The target was the CRISPR-associated endoribonuclease Cas2 from Chondromyces crocatus.

Target sequence: MENPVNDRPRKPWKAERPGAALGRSEPGPAHLLAIFDVSDDRARRKLTELCKDYGLTRFQWSAFEGQLTRNRREELFDRGKRLLDDAVGGGRFFIVGIGAREQAESLRLDTPGRPAPAPKEGP

Starting nanobody, numbered sequentially along the chain: EVQLVESGGGTVQPGGSLRLSCEVSGTNFRILVMGWDRQAPGKQRELVATIISTGKIKYADSVKGRFAISRDKDKNTVYLEMNNLKPEDTAVYYCDVITWDTRRGNVNFSWGQGTQVTVSS

Computed backbone of the complex, before any changes:
Amino acid sequence: MENPVNDRPRKPWKAERPGAALGRSEPGPAHLLAIFDVSDDRARRKLTELCKDYGLTRFQWSAFEGQLTRNRREELFDRGKRLLDDAVGGGRFFIVGIGAREQAESLRLDTPGRPAPAPKEGP
Amino acid sequence: EVQLVESGGGTVQPGGSLRLSCEVSGTNFRILVMGWDRQAPGKQRELVATIISTGKIKYADSVKGRFAISRDKDKNTVYLEMNNLKPEDTAVYYCDVITWDTRRGNVNFSWGQGTQVTVSS
Repeated sequence: MENPVNDRPRKPWKAERPGAALGRSEPGPAHLLAIFDVSDDRARRKLTELCKDYGLTRFQWSAFEGQLTRNRREELFDRGKRLLDDAVGGGRFFIVGIGAREQAESLRLDTPGRPAPAPKEGP
Repeated sequence: EVQLVESGGGTVQPGGSLRLSCEVSGTNFRILVMGWDRQAPGKQRELVATIISTGKIKYADSVKGRFAISRDKDKNTVYLEMNNLKPEDTAVYYCDVITWDTRRGNVNFSWGQGTQVTVSS
């Protein structure tokens, strides 16, 4: 059964580890990074506040770390997607697991967002 | 693209110590997380220790108080001091790294070939 043309939803990308097996599954919160690369200043500020609202701690400009359950991780990702869909020039948003098991569940978004406004012309 | 060079493994008696090191080299990267995993014979790979770029550290419960992770930011090198080694610590130890690719704006996962640590009684 072939799938139809895929849209780009919450598909994790492959880790480049050689044949590593995942460790045992943990039901509780997982340690992760939330990282974004966004040129639109308003969208970047909103993503920063969103990560803080989810209890994550900034450790670099647009990079946060903390612990989230699977449900809260998916929720954060979906809310971040809505912000980036409305951002001028779009951006990238990653939720990256720390550890071999968590790597397999990482999420990535790369979106064009809204086009930049055309330059204004003088009279 | 990054490359990892691991060193420091070997064979020691129970109660002994070893220091592993892993140097990260390459271009157009920023290190976000460095760490160590291990895989014992017949066991699944498990996380041992991680350190993020701010210095925040996490250990597996099985090694707390015996192992110490540290980094040298100037050399992009992570260390694992392993003290009071036990036969249960026998495994292949892998350095692993999460990097930001500054040219492409992407997250990369990289790890080394592994170094054997053997604790024999």

Every structure and binding effect described here was computed, not measured.

## Candidate 1

Introducing p.Ile98Val + p.Gly105Phe + p.Asn106Gly was predicted to lower binding to the target. In the binder's CDR3, Ile98 had packed against the target's own Ile98, Gly105 had made a backbone hydrogen bond to target Arg92, and Asn106 had only grazed the surface. The variant could not be placed reliably, so the cause stayed unclear. The starting design remained the running best.

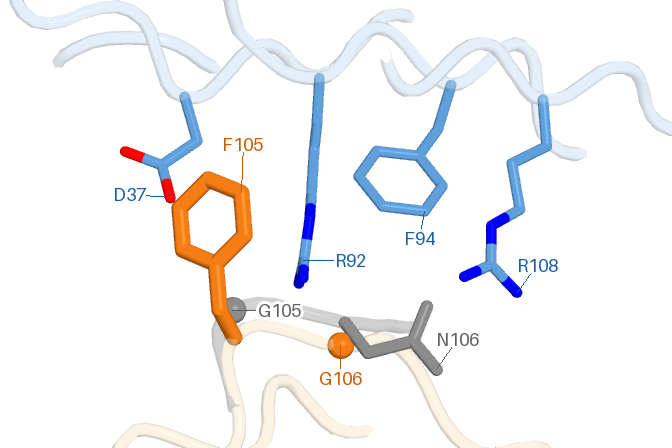
Mutations p.Gly105Phe + p.Asn106Gly on the earlier pose, with old side chains gray, new ones orange, and target Asp37, Arg92, Phe94 and Arg108 blue. These views use one predicted model apiece and draw its polar contacts as dashes; some don't hold up in repeat predictions, and the text doesn't count them.

## Candidate 2

With p.Lys56His + p.Gly105Glu, the modelled complex seemed far more loosely bound. Lys56 in CDR2 had formed a salt bridge with target Glu65, which a shorter, mostly neutral histidine would struggle to keep. Glutamate also added charge where binder Gly105 had bonded to target Arg92. No dependable structure emerged, and either mutation could have been responsible.

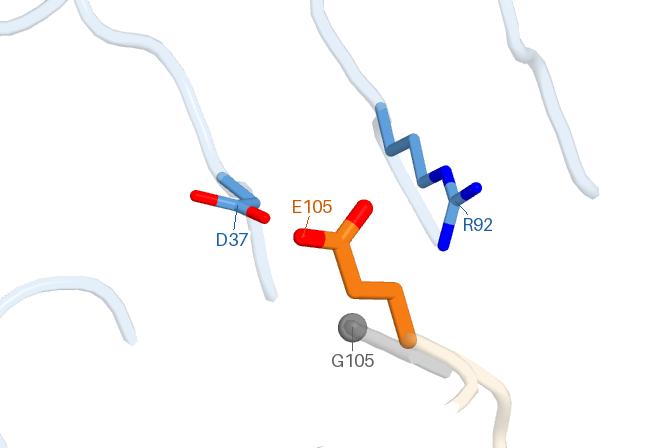
Mutation p.Gly105Glu on the earlier pose, beside target Asp37 and Arg92.

## Candidate 3

The p.Leu32Phe + p.Val107Ile + p.Phe109Lys form was predicted to grip the target less tightly. Leu32 in CDR1 had rested on target Leu33 and Phe59. In CDR3, Val107 had met target Phe94 and Val96, and Phe109 target Trp13, Val96 and Gln103. Extra bulk or charge may have disturbed these largely hydrophobic contacts, but the new arrangement was uncertain.

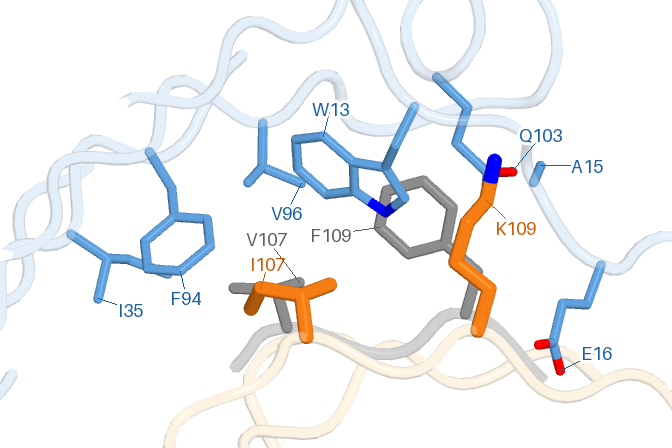
Mutations p.Val107Ile + p.Phe109Lys on the earlier pose, with target Trp13, Phe94, Val96 and Gln103.

## Candidate 4

Relative to the running best, p.Ser53Pro + p.Ile57Thr weakened the predicted association. In CDR2, Ser53 had hydrogen-bonded to target Gln60, while Ile57 had made no lasting contact. Proline removes the hydroxyl and constrains the backbone, a possible explanation that could not be checked without a trustworthy pose.

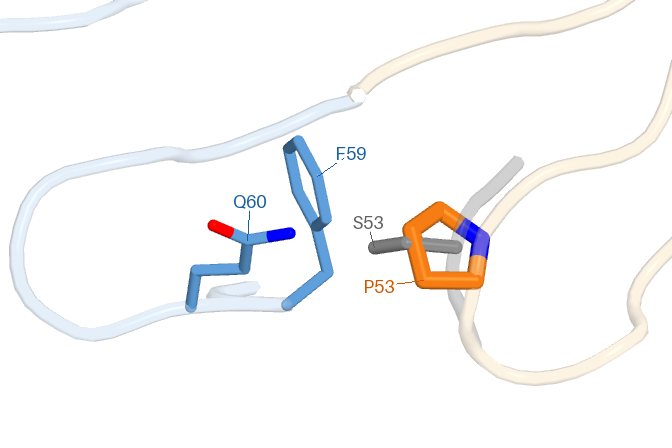
Mutation p.Ser53Pro on the earlier pose, beside target Phe59 and Gln60.

## Candidate 5

The bottom line on p.Arg104Asn + p.Asn106Trp was much poorer predicted binding. Binder Arg104 had made a backbone hydrogen bond to target Arg92, and binder Asn106 had brushed target Arg92, Phe94 and Arg108. A bulky indole may have been hard to accommodate there, although the model settled on no clear geometry.

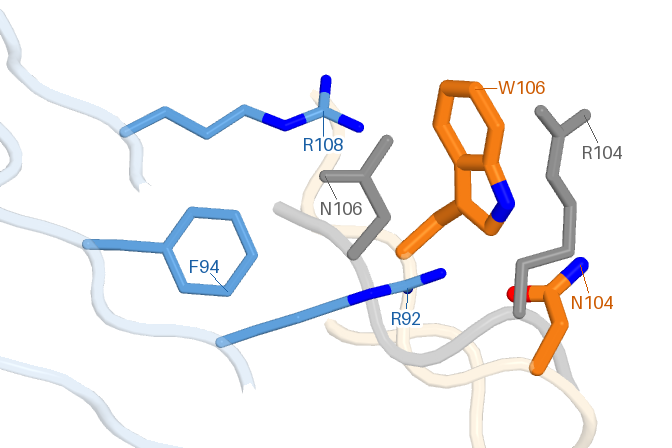
Mutations p.Arg104Asn + p.Asn106Trp on the earlier pose, with target Arg92, Phe94 and Arg108.

## Candidate 6

Introducing p.Ser53Val + p.Ile57Thr + p.Val107Ile raised predicted binding. Binder position 53 traded its hydrogen bond to target Gln60 for packing on target Phe59. Binder Ile107 kept target Phe94 and Val96 and also reached Ile35, while position 57 still lacked a steady contact. The pose shifted, bringing binder Leu47 onto target Gly99 and binder Trp111 onto target Arg10. Broader hydrophobic contact plausibly helped, though no mutation was isolated. All three entered the running best.

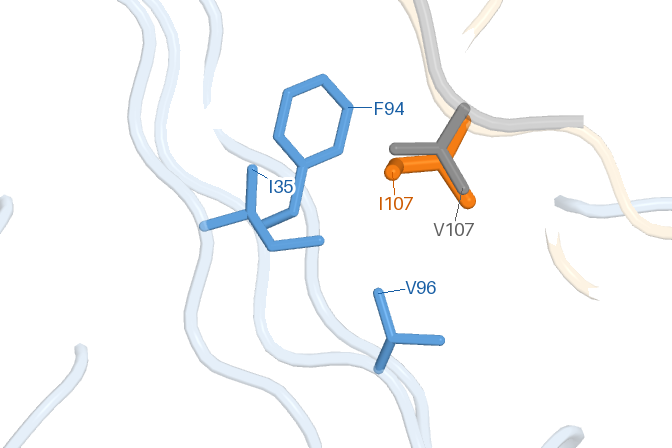
Mutation p.Val107Ile with target Ile35, Phe94 and Val96, the old binder overlaid on the new pose.

## Candidate 7

With p.Phe109Lys, the computed complex seemed much more loosely bound and had no reliable pose. The binder's aromatic ring had lain against target Trp13, Val96 and Gln103. Since this mutation came alone, it suggested that this mostly nonpolar patch was a poor home for a charged amine.

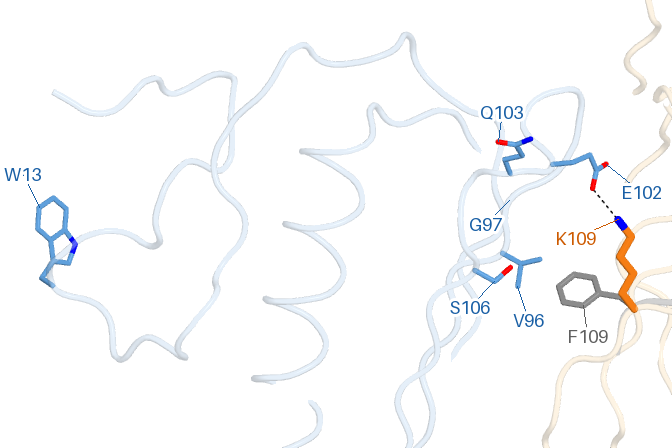
Mutation p.Phe109Lys near target Trp13, Val96 and Gln103.

## Candidate 8

The p.Asp96Asn + p.Arg104Tyr + p.Gly105Val form gripped the target less tightly in the model. Binder positions 104 and 105 both lost their backbone hydrogen bonds to target Arg92. Tyr104 found no steady partner, and Asn96 and Val105 made only glancing contacts. As the binder shifted, its Leu47, Trp100 and Asn106 lost packing on target Gly99, Asp37 and Phe94, respectively. The mutations appeared to have unseated CDR3.

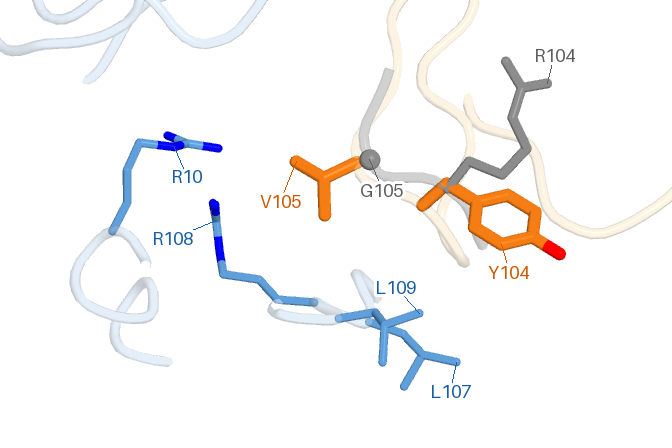
Mutations p.Arg104Tyr + p.Gly105Val with target Arg10, Leu107, Arg108 and Leu109, the old binder overlaid on the new pose.

## Candidate 9

Compared with the running best, p.Thr54Ile + p.Asp96Pro + p.Asn106Gln weakened the computed association. Binder Thr54 had packed on target Phe59 and binder Asn106 on target Phe94, whereas binder Asp96 had no stable contact. Proline might have distorted the base of CDR3, but the placement was too uncertain to assign a cause.

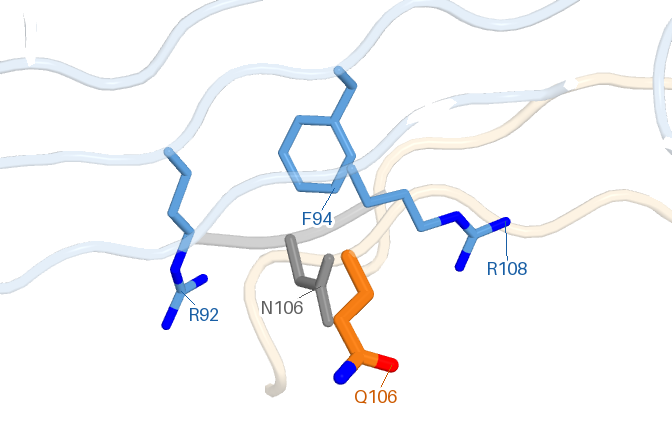
Mutation p.Asn106Gln near target Arg92, Phe94 and Arg108.

## Candidate 10

The verdict on p.Phe109Met was that predicted binding was essentially unaffected. Methionine kept target Val96 and Gln103 but lost Trp13. In the shifted pose, binder Asp37 hydrogen-bonded to the backbone of target Ala100, binder Ile98 met target Leu33, and binder Ile107 gained a backbone hydrogen bond to target Arg108, while binder Trp111 left target Arg10. A sizeable nonpolar side chain apparently sufficed, but the running best retained Phe109.

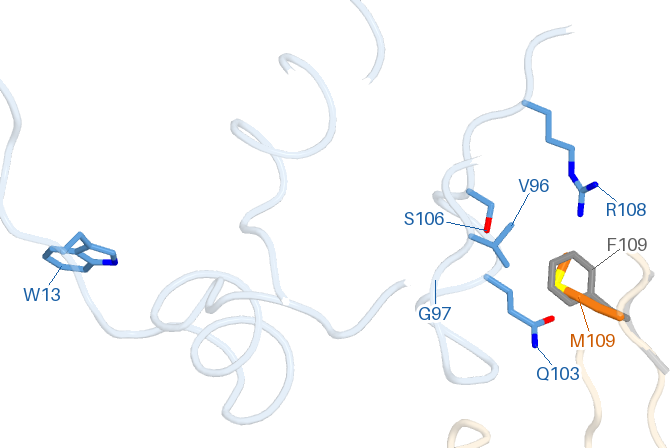
Mutation p.Phe109Met near target Trp13, Val96, Gln103 and Arg108.

## Candidate 11

Introducing p.Thr50Glu was predicted to lower binding sharply. Thr50 in CDR2 had sat against target Ile98. No convincing pose was found, but a longer, charged side chain would probably pay to shed its water beside that hydrophobic residue.

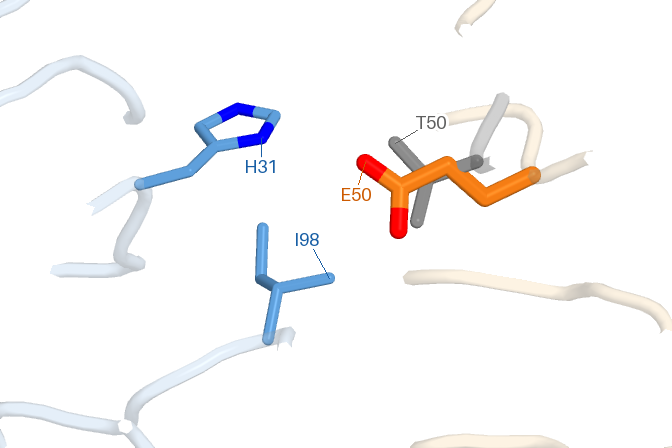
Mutation p.Thr50Glu near target His31 and Ile98.

## Candidate 12

With p.Thr54Ile + p.Gly105Trp + p.Phe109Ser, the modelled complex seemed more loosely bound. Binder Ile54 still met target Phe59. Binder Trp105 kept the backbone bond to target Arg92 and packed on target Ile35, Phe36, Asp37, Arg92 and Phe94. However, the pose moved: binder Trp100 lost target Asp37 and Phe94, and binder Asn106 also lost Phe94. Binder position 109 exchanged its packing for a hydrogen bond to target Gln103. The new contacts apparently failed to repay those lost.

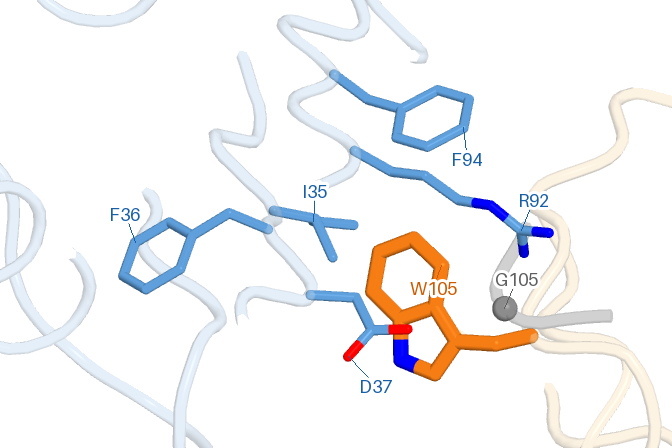
Mutation p.Gly105Trp among target Ile35, Phe36, Asp37, Arg92 and Phe94.

## Candidate 13

The p.Asn106Ile form was predicted to hold the target less tightly. Binder Asn106 had packed against target Phe94, yet a more hydrophobic replacement did not help. Isoleucine's branching or lack of polarity may have suited this loop poorly; without a credible pose, the contacts could not settle it.

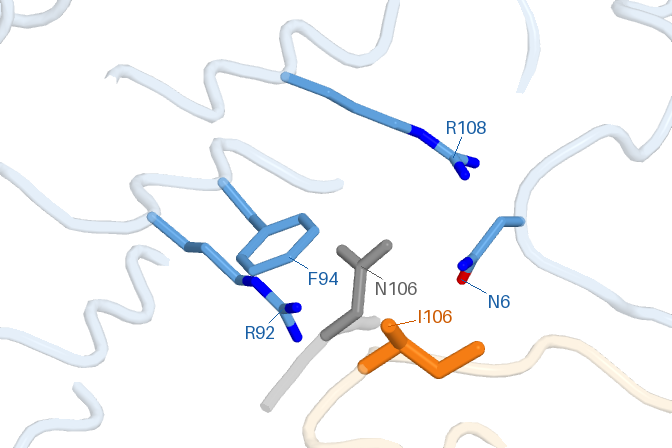
Mutation p.Asn106Ile near target Asn6, Arg92, Phe94 and Arg108.

## Candidate 14

Relative to the running best, p.Gly105Arg strengthened the predicted association. Binder Arg105 preserved the backbone hydrogen bond to target Arg92 and added a salt bridge to target Asp37, although a shift in pose separated binder Trp111 from target Arg10. Charge pairing was the likely benefit, one that the phenylalanine, glutamate, valine and tryptophan tried here could not offer. This mutation was carried forward.

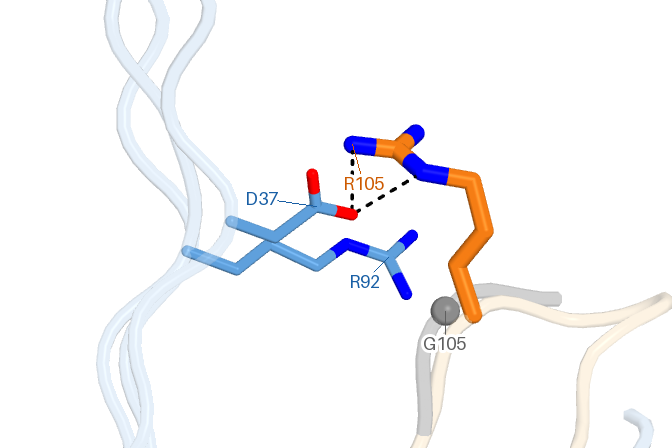
Mutation p.Gly105Arg beside target Asp37 and Arg92.

## Candidate 15

The bottom line on p.Val53Ile + p.Asn106Arg was far poorer computed binding. Binder Val53 had by now packed on target Phe59 and Gln60, and binder Asn106 on target Phe94. The new arginine may have been repelled by target Arg92 and Arg108, or isoleucine may have crowded CDR2. The unresolved pose left both possible.

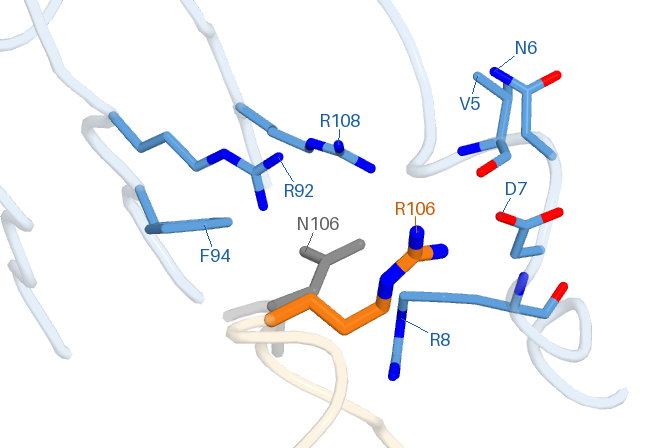
Mutation p.Asn106Arg on the earlier pose, with target Arg8, Arg92, Phe94 and Arg108.

## Candidate 16

Carrying p.Thr99Ser + p.Asn106Asp, the binder improved on the running best in predicted binding. Its Asp106 stayed on target Phe94 and gained a salt bridge to target Arg108, while position 99 had no steady contact before or after. A close approach of like charges, binder Arg45 and target Arg17, also disappeared. Adding negative charge while keeping asparagine's shape was a plausible explanation, though neither mutation was tested alone. Both were kept.

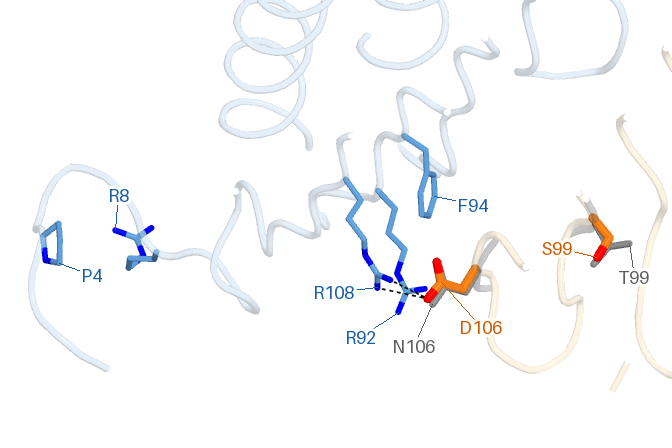
Mutations p.Thr99Ser + p.Asn106Asp with target Arg8, Arg92, Phe94 and Arg108.

## Candidate 17

Introducing p.Lys56Thr greatly lowered predicted binding and left the pose undetermined. Binder Lys56 had both packed against target Glu65 and paired with its charge. Short, neutral threonine could not form that salt bridge, which probably explained the drop and echoed the candidate containing p.Lys56His.

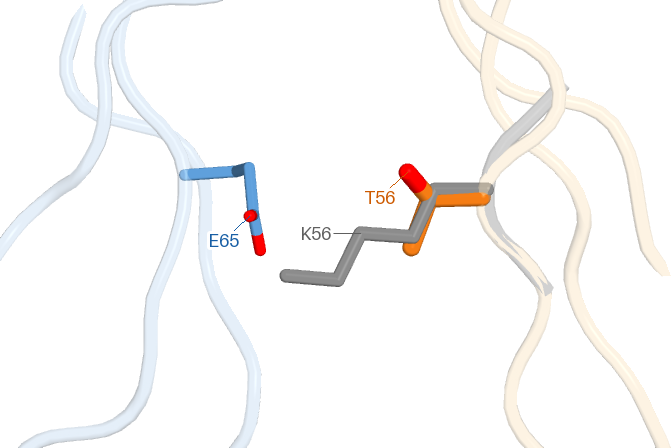
Mutation p.Lys56Thr on the earlier pose, beside target Glu65.

## Candidate 18

With p.Ile98Thr + p.Asp106Phe + p.Phe109Gln, the modelled complex seemed far more loosely bound. Binder Ile98 had covered target Val96 and Ile98, and binder Phe109 target Val96 and Gln103. Both positions became polar, while position 106 lost the charge that had paired with target Arg108. No firm pose emerged, and any of these changes could have contributed.

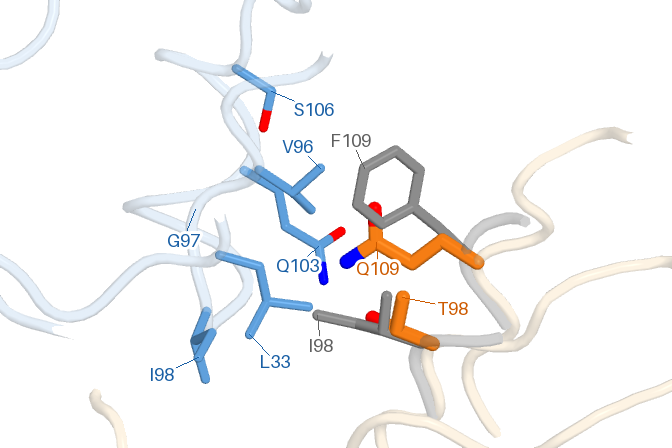
Mutations p.Ile98Thr + p.Phe109Gln on the earlier pose, with target Leu33, Val96, Ile98 and Gln103.

## The resulting design

Candidate 16 was the overall best, carrying p.Ser53Val + p.Ile57Thr + p.Thr99Ser + p.Gly105Arg + p.Asn106Asp + p.Val107Ile. It was predicted to bind far better than the starting design, with an interface modelled at moderate confidence.

Final sequence: EVQLVESGGGTVQPGGSLRLSCEVSGTNFRILVMGWDRQAPGKQRELVATIIVTGKTKYADSVKGRFAISRDKDKNTVYLEMNNLKPEDTAVYYCDVISWDTRRRDINFSWGQGTQVTVSS

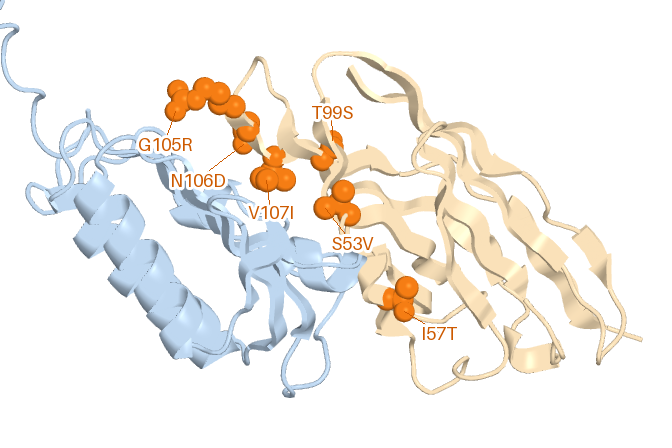
The whole final complex, with the target pale blue, the binder pale orange and side chains that differ from the start as orange spheres.

## What the predictions favored

The predictions favored hydrophobic packing supported by matched charges. Binder Leu32, Val33, Thr50, Ile52, Val53 and Thr54 covered the target patch of Leu33, Phe59 and Ile98. Binder Ile98, Trp100, Ile107 and Phe109 covered the area around target Phe94 and Val96, with methionine tolerated at 109. The binder's framework added contacts to target Gly99, Ala100 and Arg101.

The preferred charges were lysine at binder position 56 for target Glu65, arginine at 105 for target Asp37 and, less directly established, aspartate at 106 for target Arg108. Every improved design also kept the backbone hydrogen bonds from binder positions 104 and 105 to target Arg92.

Single mutations in the binder argued against glutamate at 50, threonine at 56, isoleucine at 106 and lysine at 109. Combined mutations argued more tentatively against proline at 53 or 96, larger side chains at 106, polar residues at 109, and bulk that won new contacts at the expense of existing ones.